A Charged Helical Site Met by an Antibody: A Worked Example

Lys33 of the target is a positive charge among acids. Glu32 is its neighbor in sequence, Glu28, Glu35 and Glu37 lie close by along the helical surface, and Thr27 and Thr29 add a small polar edge. A binder here must satisfy both signs of charge at once. The target is the plasmid stabilisation system protein from Bacteroidales, and the sequence shown may be one domain of it.

Target sequence: MLSIKWSNRAVKEKSDILRYWVKRNGTETYSEKIEAETDKAINLIVENRLIGEKVKNRDNVRRLTVMHDYAIYYTVIKNNLYILSFWDNRQDPERLEL

The binder is an antibody Fv with a heavy and a light variable domain. Residues are numbered sequentially along each chain, not by an antibody scheme.

Starting design: VH: EVQLVESGGALVQPGRSLRLSCAASGFTFSTSSLHWVRQAPGKGLEWVSGIIQKYNWIGYADSVKGRFTISRDNAKNSLYLQVNSLRAEDTALYYCVKKERLPIPGSGSLGRLKYWGQGTLVTVSS VL: DIVMTQFPLSLPVTPGEPASISCRSSQSLLFDGDDNFLDWYLQKPGQSPQLLIYLASNRLSGVPDRFSGSGSGTDFTLKISRVEAEDVGVYYCMQDKKGYTFGQGTRLEIK

In silico complex, binder last:
């Protein structure tokens, strides 16, 4: 079973997105839904490491969409699943630094 | 067992202030989503304010903004509502309410307003 | 703001008969094609509100199976298949898609 490891960047990116929506909506429900769908996506990756789309020009990096607007960028090395970025797809893709 | 016990309600004149308290036990207080909901006598439910440490968020209903202040003391496992400049329409039973994560079909969970105290009565009358 | 409207406001029912309570929201409560951010509560006489149904159709553990919730988007229904004396009270719907808003309540009474 894979050990899940979040980069500091991915933690911050997700936290910023979740806090934005709580402030905008005045409730945490949408942010909780994002977290639930993220957990589902991570479980899918644990079950099938190749489920995500290969990232062009990045060795051993894949992305899996979470809902319509977000993506998990990840790599698997030995028995570790590394979450490299939690990305808002509406951002300029040129800003993504893996 | 989750317990929420409100106190601090009283009969007061318009323009006065009170501090409502909610003593909590049976759960991890510092990470919980905690809210105040009020019910005027013979009337329906109205959300008043909420505090969520996880998201660094505090919210207020428009009817109380600028007059009410929510706070928490994690060392005392207590939620507070400072209610200032009280008006007759603030007369209500004030409930302390905690979200609880409940399972959803498939997998995962979402927080729902599940645990309610017995309430503390604020009466604003001249 | 999302306005929640309940119908009827008063519902006298003969024990053993079904009851149906409607809740309408001014905006869709459906999120991303999946969940509706709508809960149902019962407030029995002299008691605090208790959660019955969450996310439109999920029965909370311990709630009798005579209670069911249905609907999607803007129109929701709480049904009690056979009303019992202990079901007396005021029923509220609540949305939390944007802010927290309760319906005005439906008083269920035994006639």
């Amino acid at each position: 079973m894979l050990s899940i490891k979040w980069s500091n960047r991915a933690v911050k990116e997700k936290s910023d997105i979740l806090r934005y929506w709580v402030k905008r909506n005045g409730t945490e429900t949408y942010s909780e839904k994002i977290e639930a769908e993220t957990d589902k996506a991570i479980n899918l990756i644990v079950e099938n490491r190749l489920i995500g789309e290969k990232v062009k020009n990045r060795d051993n990096v894949r992305r899996l969409t979470v809902m319509h607007d977000y993506a998990i960028y990840y790599t698997v090395i030995k028995n570790n699943l590394y979450i490299l970025s939690f990305w808002d797809n509406r951002q300029d893709p040129e800003r993504l630094e893996l | 067992e989750v317990q929420l016990v409100e106190s601090g309600g009283a009969l007061v004149q318009p323009g006065r202030s009170l501090r409502l308290s909610c003593a909590a036990s049976g759960f991890t207080f510092s990470t919980s989503s905690l809210h105040w909901v009020r019910q005027a006598p013979g009337k329906g439910l109205e959300w008043v304010s909420g505090i969520i440490q996880k998201y660094n968020w505090i919210g207020y209903a428009d009817s109380v903004k600028g007059r009410f202040t929510i706070s928490r003391d994690n060392a005392k496992n207590s939620l507070y509502l400072q209610v200032n400049s009280l008006r007759a329409e603030d007369t209500a039973l004030y409930y302390c309410v905690k979200k609880e994560r409940l399972p959803i079909p498939g997998s995962g969970s979402l927080g729902r307003l599940k645990y309610w105290g017995q309430g503390t009565l604020v009466t604003v009358s001249s | 703001d999302i306005v929640m409207t309940q119908f009827p406001l008063s519902l006298p029912v003969t024990p053993g008969e079904p009851a149906s309570i409607s809740c309408r929201s001014s905006q869709s409560l459906l999120f991303d094609g999946d969940d509706n951010f709508l809960d149902w509560y019962l407030q029995k006489p002299g008691q605090s509100p208790q959660l019955l149904i969450y996310l439109a159709s999920n029965r909370l553990s311990g709630v009798p199976d005579r209670f069911s919730g249905s609907g999607s988007g803007t129109d929701f229904t709480l049904k009690i298949s056979r009303v019992e004396a202990e079901d007396v009270g005021v029923y509220y719907c609540m949305q939390d898609k944007k802010g927290y808003t309760f319906g005005q309540g439906t008083r269920l009474e035994i006639k």

Structures and outcomes alike are computed: every judgement about binding below rests on modelled interfaces, not on laboratory measurement.

In the starting model, heavy Lys54, Lys99 and Arg101 formed salt bridges with target Glu35, Glu28 and Glu32, while light Asp34 and Asp35 paired with target Lys33. Heavy Tyr55 and Trp57 covered target Val22, and light Asp96 met Thr27 and Thr29. This design was the first running best.

Trial 1. The mutant carried alanine in place of heavy Pro105 and lysine in place of heavy Ser107, both in CDR-H3. Together the changes were computed to be neutral, and the running best stayed as it was. Residue 105 had no steady target contact before or after, and residue 107 only grazed target Lys40 in either form. Lysine beside lysine offers no charge attraction, which may be why the longer side chain brought no predicted gain.

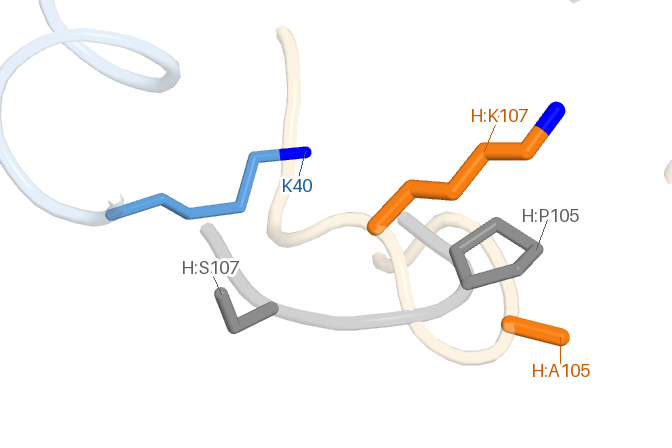
Lysine in place of heavy Ser107 and alanine in place of heavy Pro105, near target Lys40; the old side chains are gray, the new ones orange and the target blue. Here and below, any dashes link polar atoms that lie close in one sampled model; the text counts only contacts that most of the models share.

Trial 2. Tyrosine in place of heavy Arg112, late in CDR-H3, was computed to be unfavorable, so the change was dropped. Arg112 had touched target Thr29 lightly; Tyr112 made no steady contact. Nearby, heavy Gly111 lost its backbone hydrogen bond to target Glu32 and heavy Leu110 its packing there, although heavy Lys54 and Tyr55 gained polar contacts with Glu32. A likely reason is that tyrosine lacks the positive charge that suits this acidic surface.

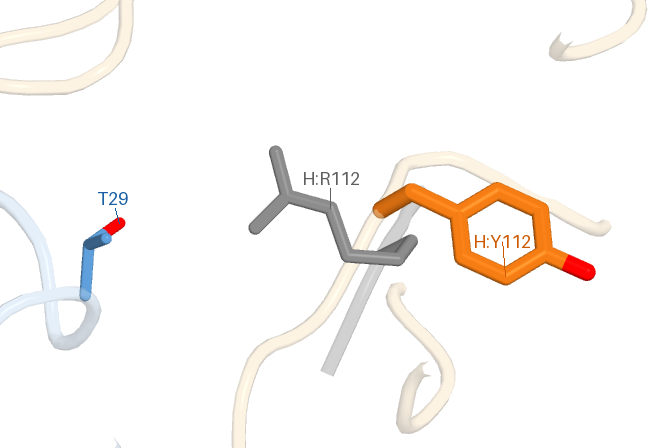
Tyrosine in place of heavy Arg112, with target Thr29.

Trial 3. Here serine stood in place of both heavy Ile52, in CDR-H2, and light Asp96, in CDR-L3. The pair was computed to be neutral and was not kept. Heavy Ser52 added a hydrogen bond to target Glu28, and light Ser96 still hydrogen-bonded to Thr27 and Thr29. Against that, heavy Arg101 lost its salt bridge with Glu32. Polar gains and a lost charge pair may have roughly cancelled.

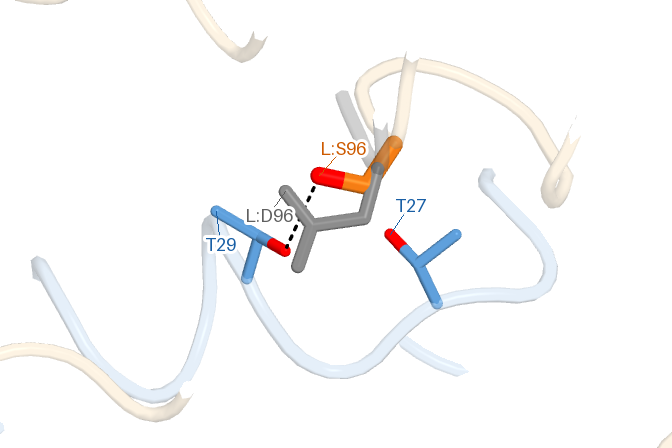
Serine in place of light Asp96, with target Thr27 and Thr29.

Trial 4. With serine in place of heavy Gly111, in CDR-H3, and asparagine in place of light Asp32, in CDR-L1, the mutant was computed to be favorable; both changes were carried forward. Heavy Ser111 kept the backbone hydrogen bond to target Glu32 and added one from its side chain. Light Asn32, like the aspartate before it, only skimmed target Met67. The serine's extra polar contact with an acid probably helped, but the trial cannot divide the credit.

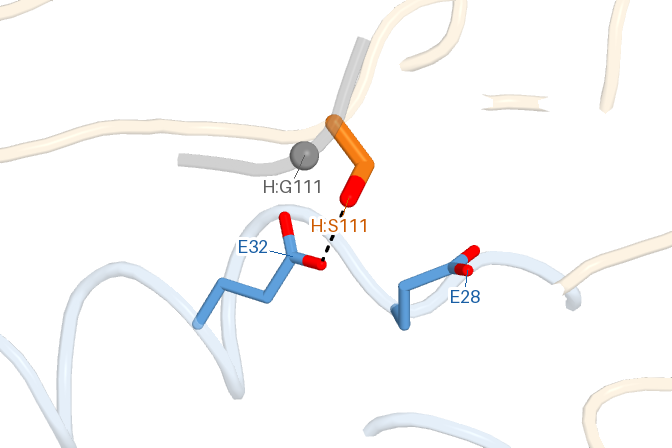
Serine in place of heavy Gly111, with target Glu28 and Glu32.

Trial 5. Serine in place of light Asp96, this time alone, was computed to be unfavorable, and the running best stood. The aspartate had held target Thr27 through its backbone and Thr29 through its side chain; the serine kept only the Thr27 bond. Serine is shorter, which may explain the lost contact. In Trial 3, where the same change was neutral, the bond to Thr29 had survived.

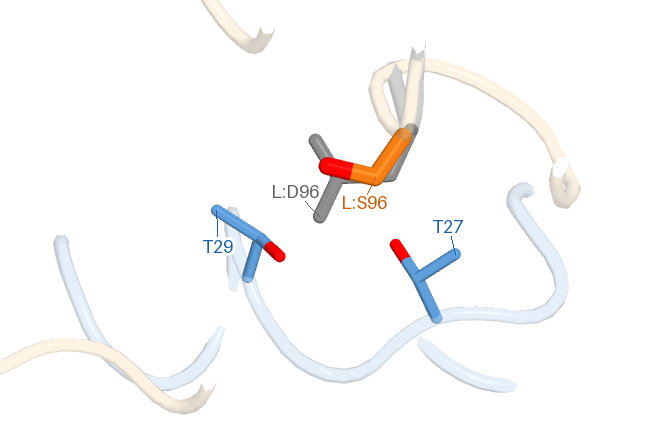
Serine in place of light Asp96, with target Thr27 and Thr29.

Trial 6. Asparagine in place of light Asp34, in CDR-L1, was computed to be neutral and went no further. In this comparison the aspartate's notable contact was an awkward one, its negative charge lying close to target Glu37. Asn34 removed that clash of like charges but made no steady contact of its own, and light Lys98 lost a hydrogen bond to the backbone of target Arg24. Relief and loss may have balanced.

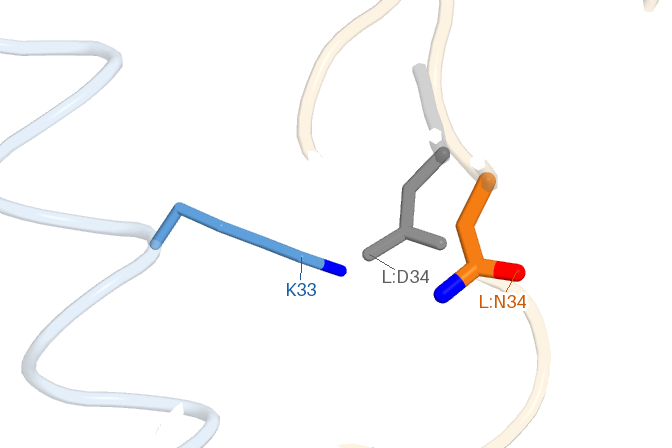
Asparagine in place of light Asp34, with target Lys33.

Trial 7. The changes were histidine in place of heavy Leu110, in CDR-H3, and aspartate in place of light Asn32, which restored the starting residue there. Together they were computed to be unfavorable and were rejected. Leu110 had packed on target Glu32 and Lys33; His110 packed on Thr29 and Lys33 instead. Light Lys98 again lost its bond to Arg24, but that loss had accompanied a neutral result in Trial 6. The contacts do not settle which change did the harm.

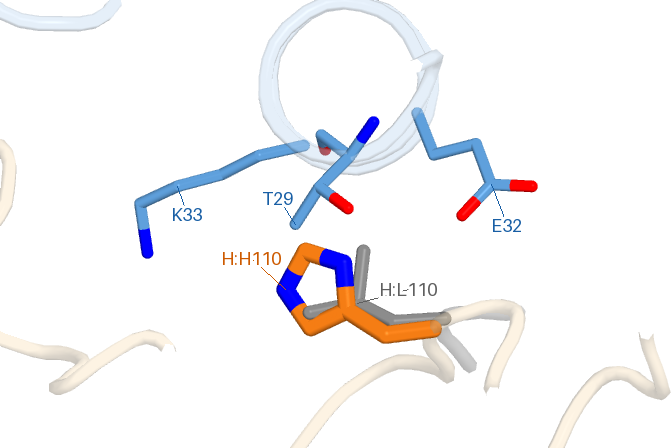
Histidine in place of heavy Leu110, with target Thr29, Glu32 and Lys33.

Trial 8. Leucine in place of light Phe37, in CDR-L1, was computed to be neutral, leaving the running best unchanged. Both side chains packed on target Thr29. Around them, heavy Leu110 shifted its packing from Glu32 and Lys33 to Thr29. Since leucine is also nonpolar, it could plausibly do the same job without the aromatic ring.

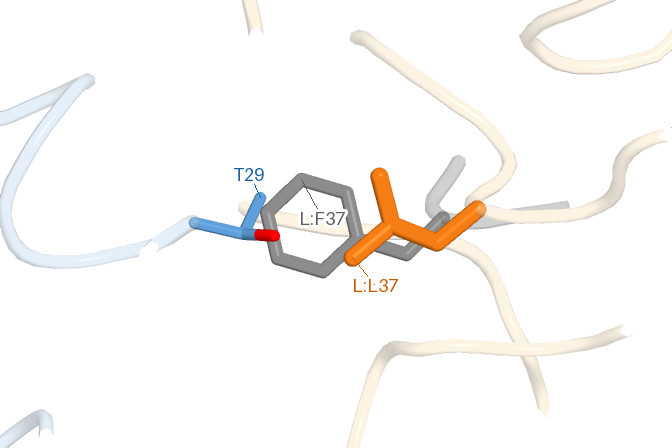
Leucine in place of light Phe37, with target Thr29.

Trial 9. Methionine in place of heavy Tyr55, in CDR-H2, was joined by tyrosine in place of light Phe37. The mutant was computed to be neutral, and neither change was adopted. Met55 still packed on target Leu18 and Val22 but gave up the hydrogen bond to Glu35, and heavy Lys54 lost its salt bridge with that same acid. Light Tyr37 kept its packing on Thr29, while light Asn32 gained contacts with Tyr30. These gains may have offset the losses.

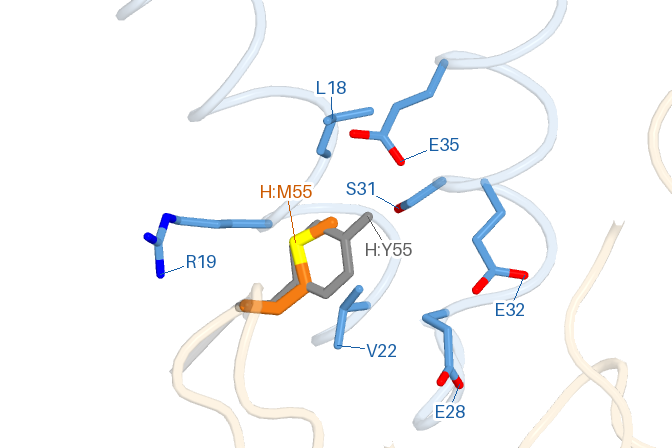
Methionine in place of heavy Tyr55, with target Leu18, Arg19, Val22, Glu28, Ser31, Glu32 and Glu35.

Trial 10. Glycine in place of heavy Asn56, in CDR-H2, was computed to be neutral, and the asparagine was retained. Either residue made only marginal contact with target Arg19. With so little touching the target, losing the side chain probably had little to disturb.

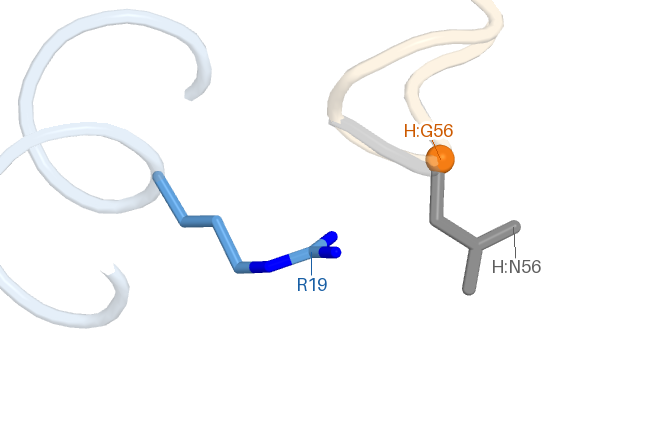
Glycine in place of heavy Asn56, with target Arg19.

Trial 11. Proline in place of heavy Ser33, in CDR-H1, came with alanine in place of light Asp96. This double mutant was computed to be unfavorable and was discarded. Ser33 had hydrogen-bonded to target Glu28, where Pro33 made only slight contact. Ala96 kept the backbone bond to Thr27 but lost the side-chain bond to Thr29. Neither new side chain can form a hydrogen bond, a likely reason for the decline, though the two shares cannot be separated.

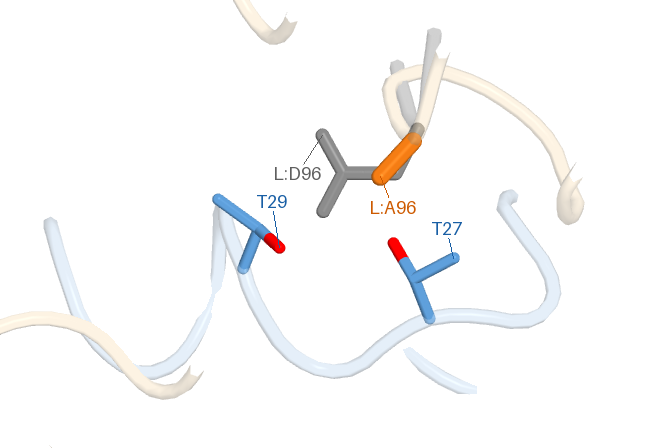
Alanine in place of light Asp96, with target Thr27 and Thr29.

Trial 12. Tyrosine in place of heavy Trp57, in CDR-H2, and histidine in place of light Tyr100, in CDR-L3, were computed to be favorable together, and both entered the running best. Tyr57 packed on the same target residues as the tryptophan: Val22, Lys23 and Gly26. His100 still packed on Thr27 and now hydrogen-bonded to it, as did heavy Lys99. Better polar contact at Thr27 may account for the gain, but the two changes were never tested apart.

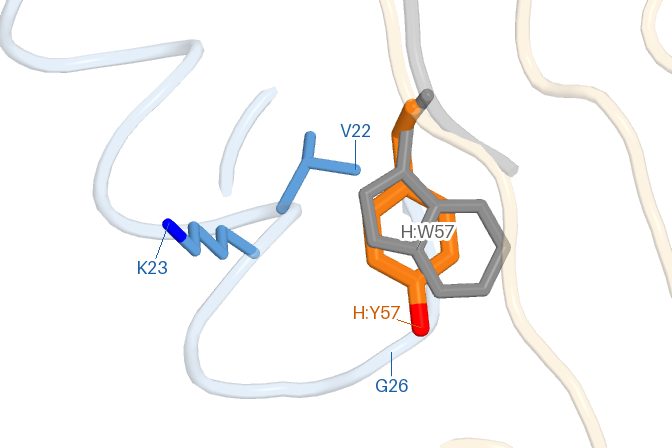
Tyrosine in place of heavy Trp57, with target Val22, Lys23 and Gly26.

Trial 13. Valine in place of light Phe31, in CDR-L1, was computed to be favorable and, as a single change, earned the credit alone. Phe31 had packed on target Tyr30, Lys33 and Met67; Val31 kept only Tyr30. Yet light Asn32 and Asp35 now packed on Lys33, and the backbone of heavy Tyr55 bonded to Arg19. The smaller side chain may have left room for polar neighbors to approach the lysine.

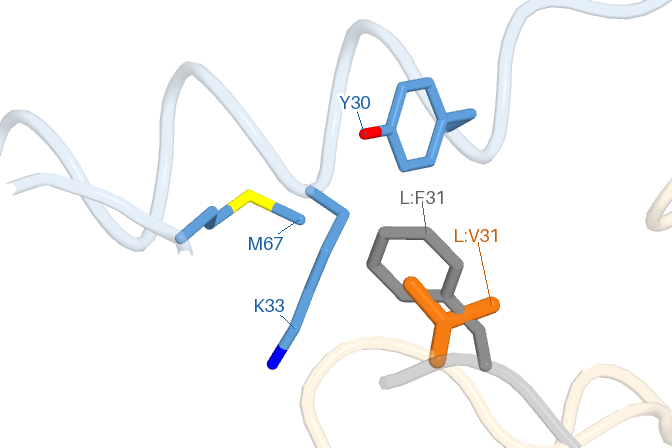
Valine in place of light Phe31, with target Tyr30, Lys33 and Met67.

Trial 14. Glycine in place of heavy Ser111 and aspartate in place of light Asn32 undid both changes of Trial 4. The reversal was computed to be neutral, and the running best was left alone. Gly111 kept its backbone bond to target Glu32 but lost the side-chain bond and the packing on Glu28. Asp32 packed on Met67 but no longer on Lys33. The contacts do not explain why a pair that had helped earlier could now be removed without predicted cost; its value may depend on the surrounding residues.

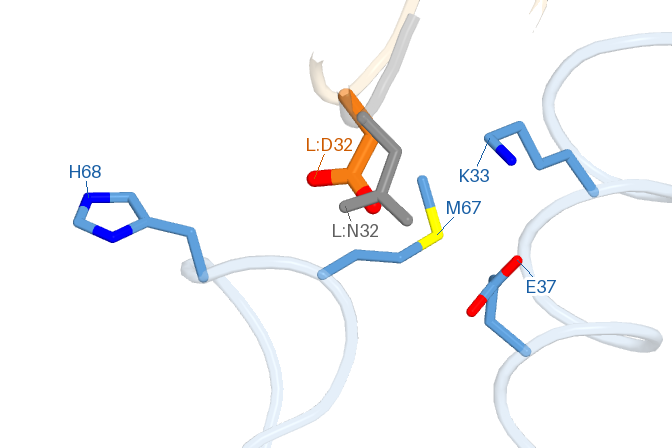
Aspartate in place of light Asn32, with target Lys33, Glu37, Met67 and His68.

Trial 15. Glycine in place of heavy Ser107 was computed to be neutral, so the serine remained. Residue 107 stayed at the fringe, brushing target Lys40 and now Ala36, while the backbone of neighboring heavy Gly106 gained a hydrogen bond to Lys40. As the serine had contributed little, its removal probably mattered little.

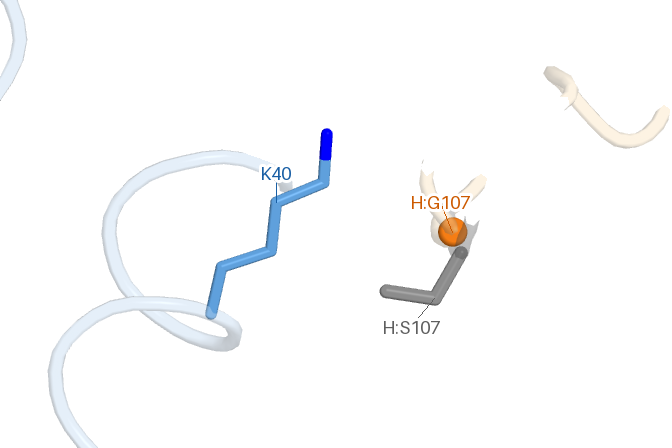
Glycine in place of heavy Ser107, with target Lys40.

Trial 16. Alanine in place of heavy Ser111 and serine in place of light Asp35, in CDR-L1, were computed to be neutral together and were not taken up. Ala111 lost the side-chain bond to target Glu32 but kept its backbone bond and its packing on Glu28. Ser35 exchanged a salt bridge with Lys33 for a hydrogen bond. The contacts that remained may have been enough to hold the prediction level.

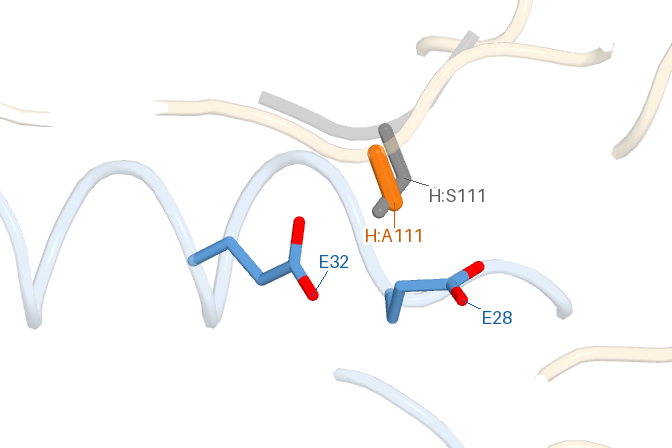
Alanine in place of heavy Ser111, with target Glu28 and Glu32.

Trial 17. Lysine in place of light Asp96 was computed to be neutral, and the aspartate stayed. Lys96 reversed the charge yet still packed on target Thr29, replacing the side-chain hydrogen bond with one from its backbone. Threonine is uncharged, so it may tolerate either sign.

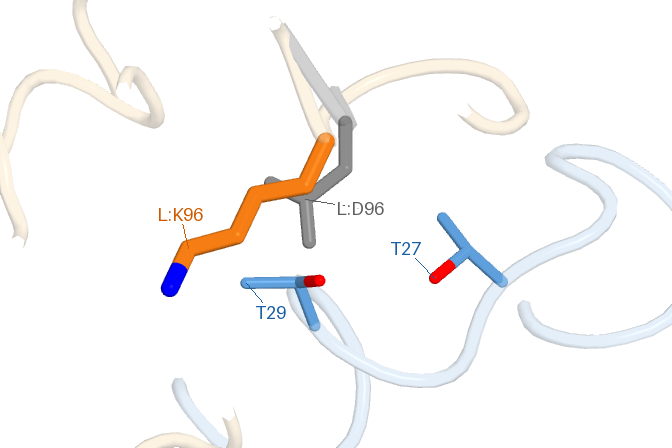
Lysine in place of light Asp96, with target Thr27 and Thr29.

The overall best was therefore the mutant from Trial 13, with five changes from the start: heavy Tyr57 and Ser111, and light Val31, Asn32 and His100. Its predicted advantage over the starting design was large.

Final design: VH: EVQLVESGGALVQPGRSLRLSCAASGFTFSTSSLHWVRQAPGKGLEWVSGIIQKYNYIGYADSVKGRFTISRDNAKNSLYLQVNSLRAEDTALYYCVKKERLPIPGSGSLSRLKYWGQGTLVTVSS VL: DIVMTQFPLSLPVTPGEPASISCRSSQSLLVNGDDNFLDWYLQKPGQSPQLLIYLASNRLSGVPDRFSGSGSGTDFTLKISRVEAEDVGVYYCMQDKKGHTFGQGTRLEIK

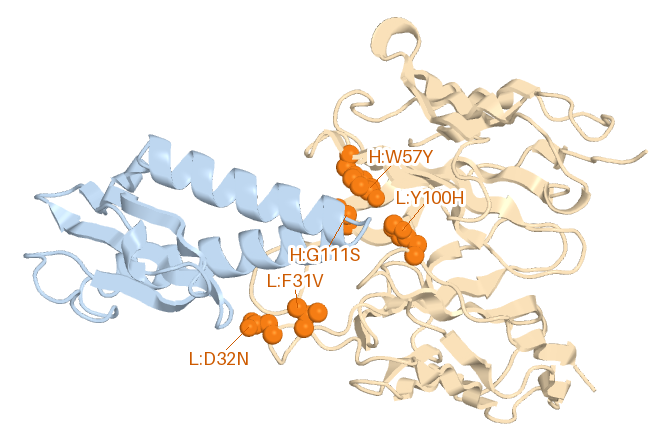
The whole final complex, with the target in pale blue, the binder in pale orange and the side chains that differ from the start as orange spheres.

What does this target want from a binder? The predictions favor positive and hydrogen-bonding side chains against Glu28, Glu32 and Glu35. In the final model, heavy Lys54, Lys99 and Arg101 supply the charges, with heavy Ser33 and Ser111 adding hydrogen bonds. The three charged residues were never varied, so their importance is inferred from their contacts. Heavy Arg112 was tested alone, and an uncharged aromatic there was unfavorable. Serine at heavy 111 arrived in a favorable pair, but later replacements, also made in pairs, were neutral.

Lys33 is met by light Asp34 and Asp35, though softening either was neutral, the second only in a paired test. Beside them, the predictions favor a compact nonpolar residue at light 31 over a bulky aromatic one.

At light 96, what counted was keeping hold of Thr29. Versions that did so were neutral, whatever their charge; those that lost it were unfavorable, once alone and once in a pair. Histidine at light 100 and tyrosine at heavy 57 suit Thr27 and the Val22 patch, with their credit still shared. Light 37 needs a nonpolar or aromatic surface against Thr29, but not phenylalanine specifically.

Effort is poorly spent at heavy 56 and 107, where changes were neutral. The changes to avoid are those that strip positive charge from heavy 112 or break the light chain's hold on Thr29. Replacing heavy Ser33 with proline or heavy Leu110 with histidine also calls for caution, since each appeared only in an unfavorable pair.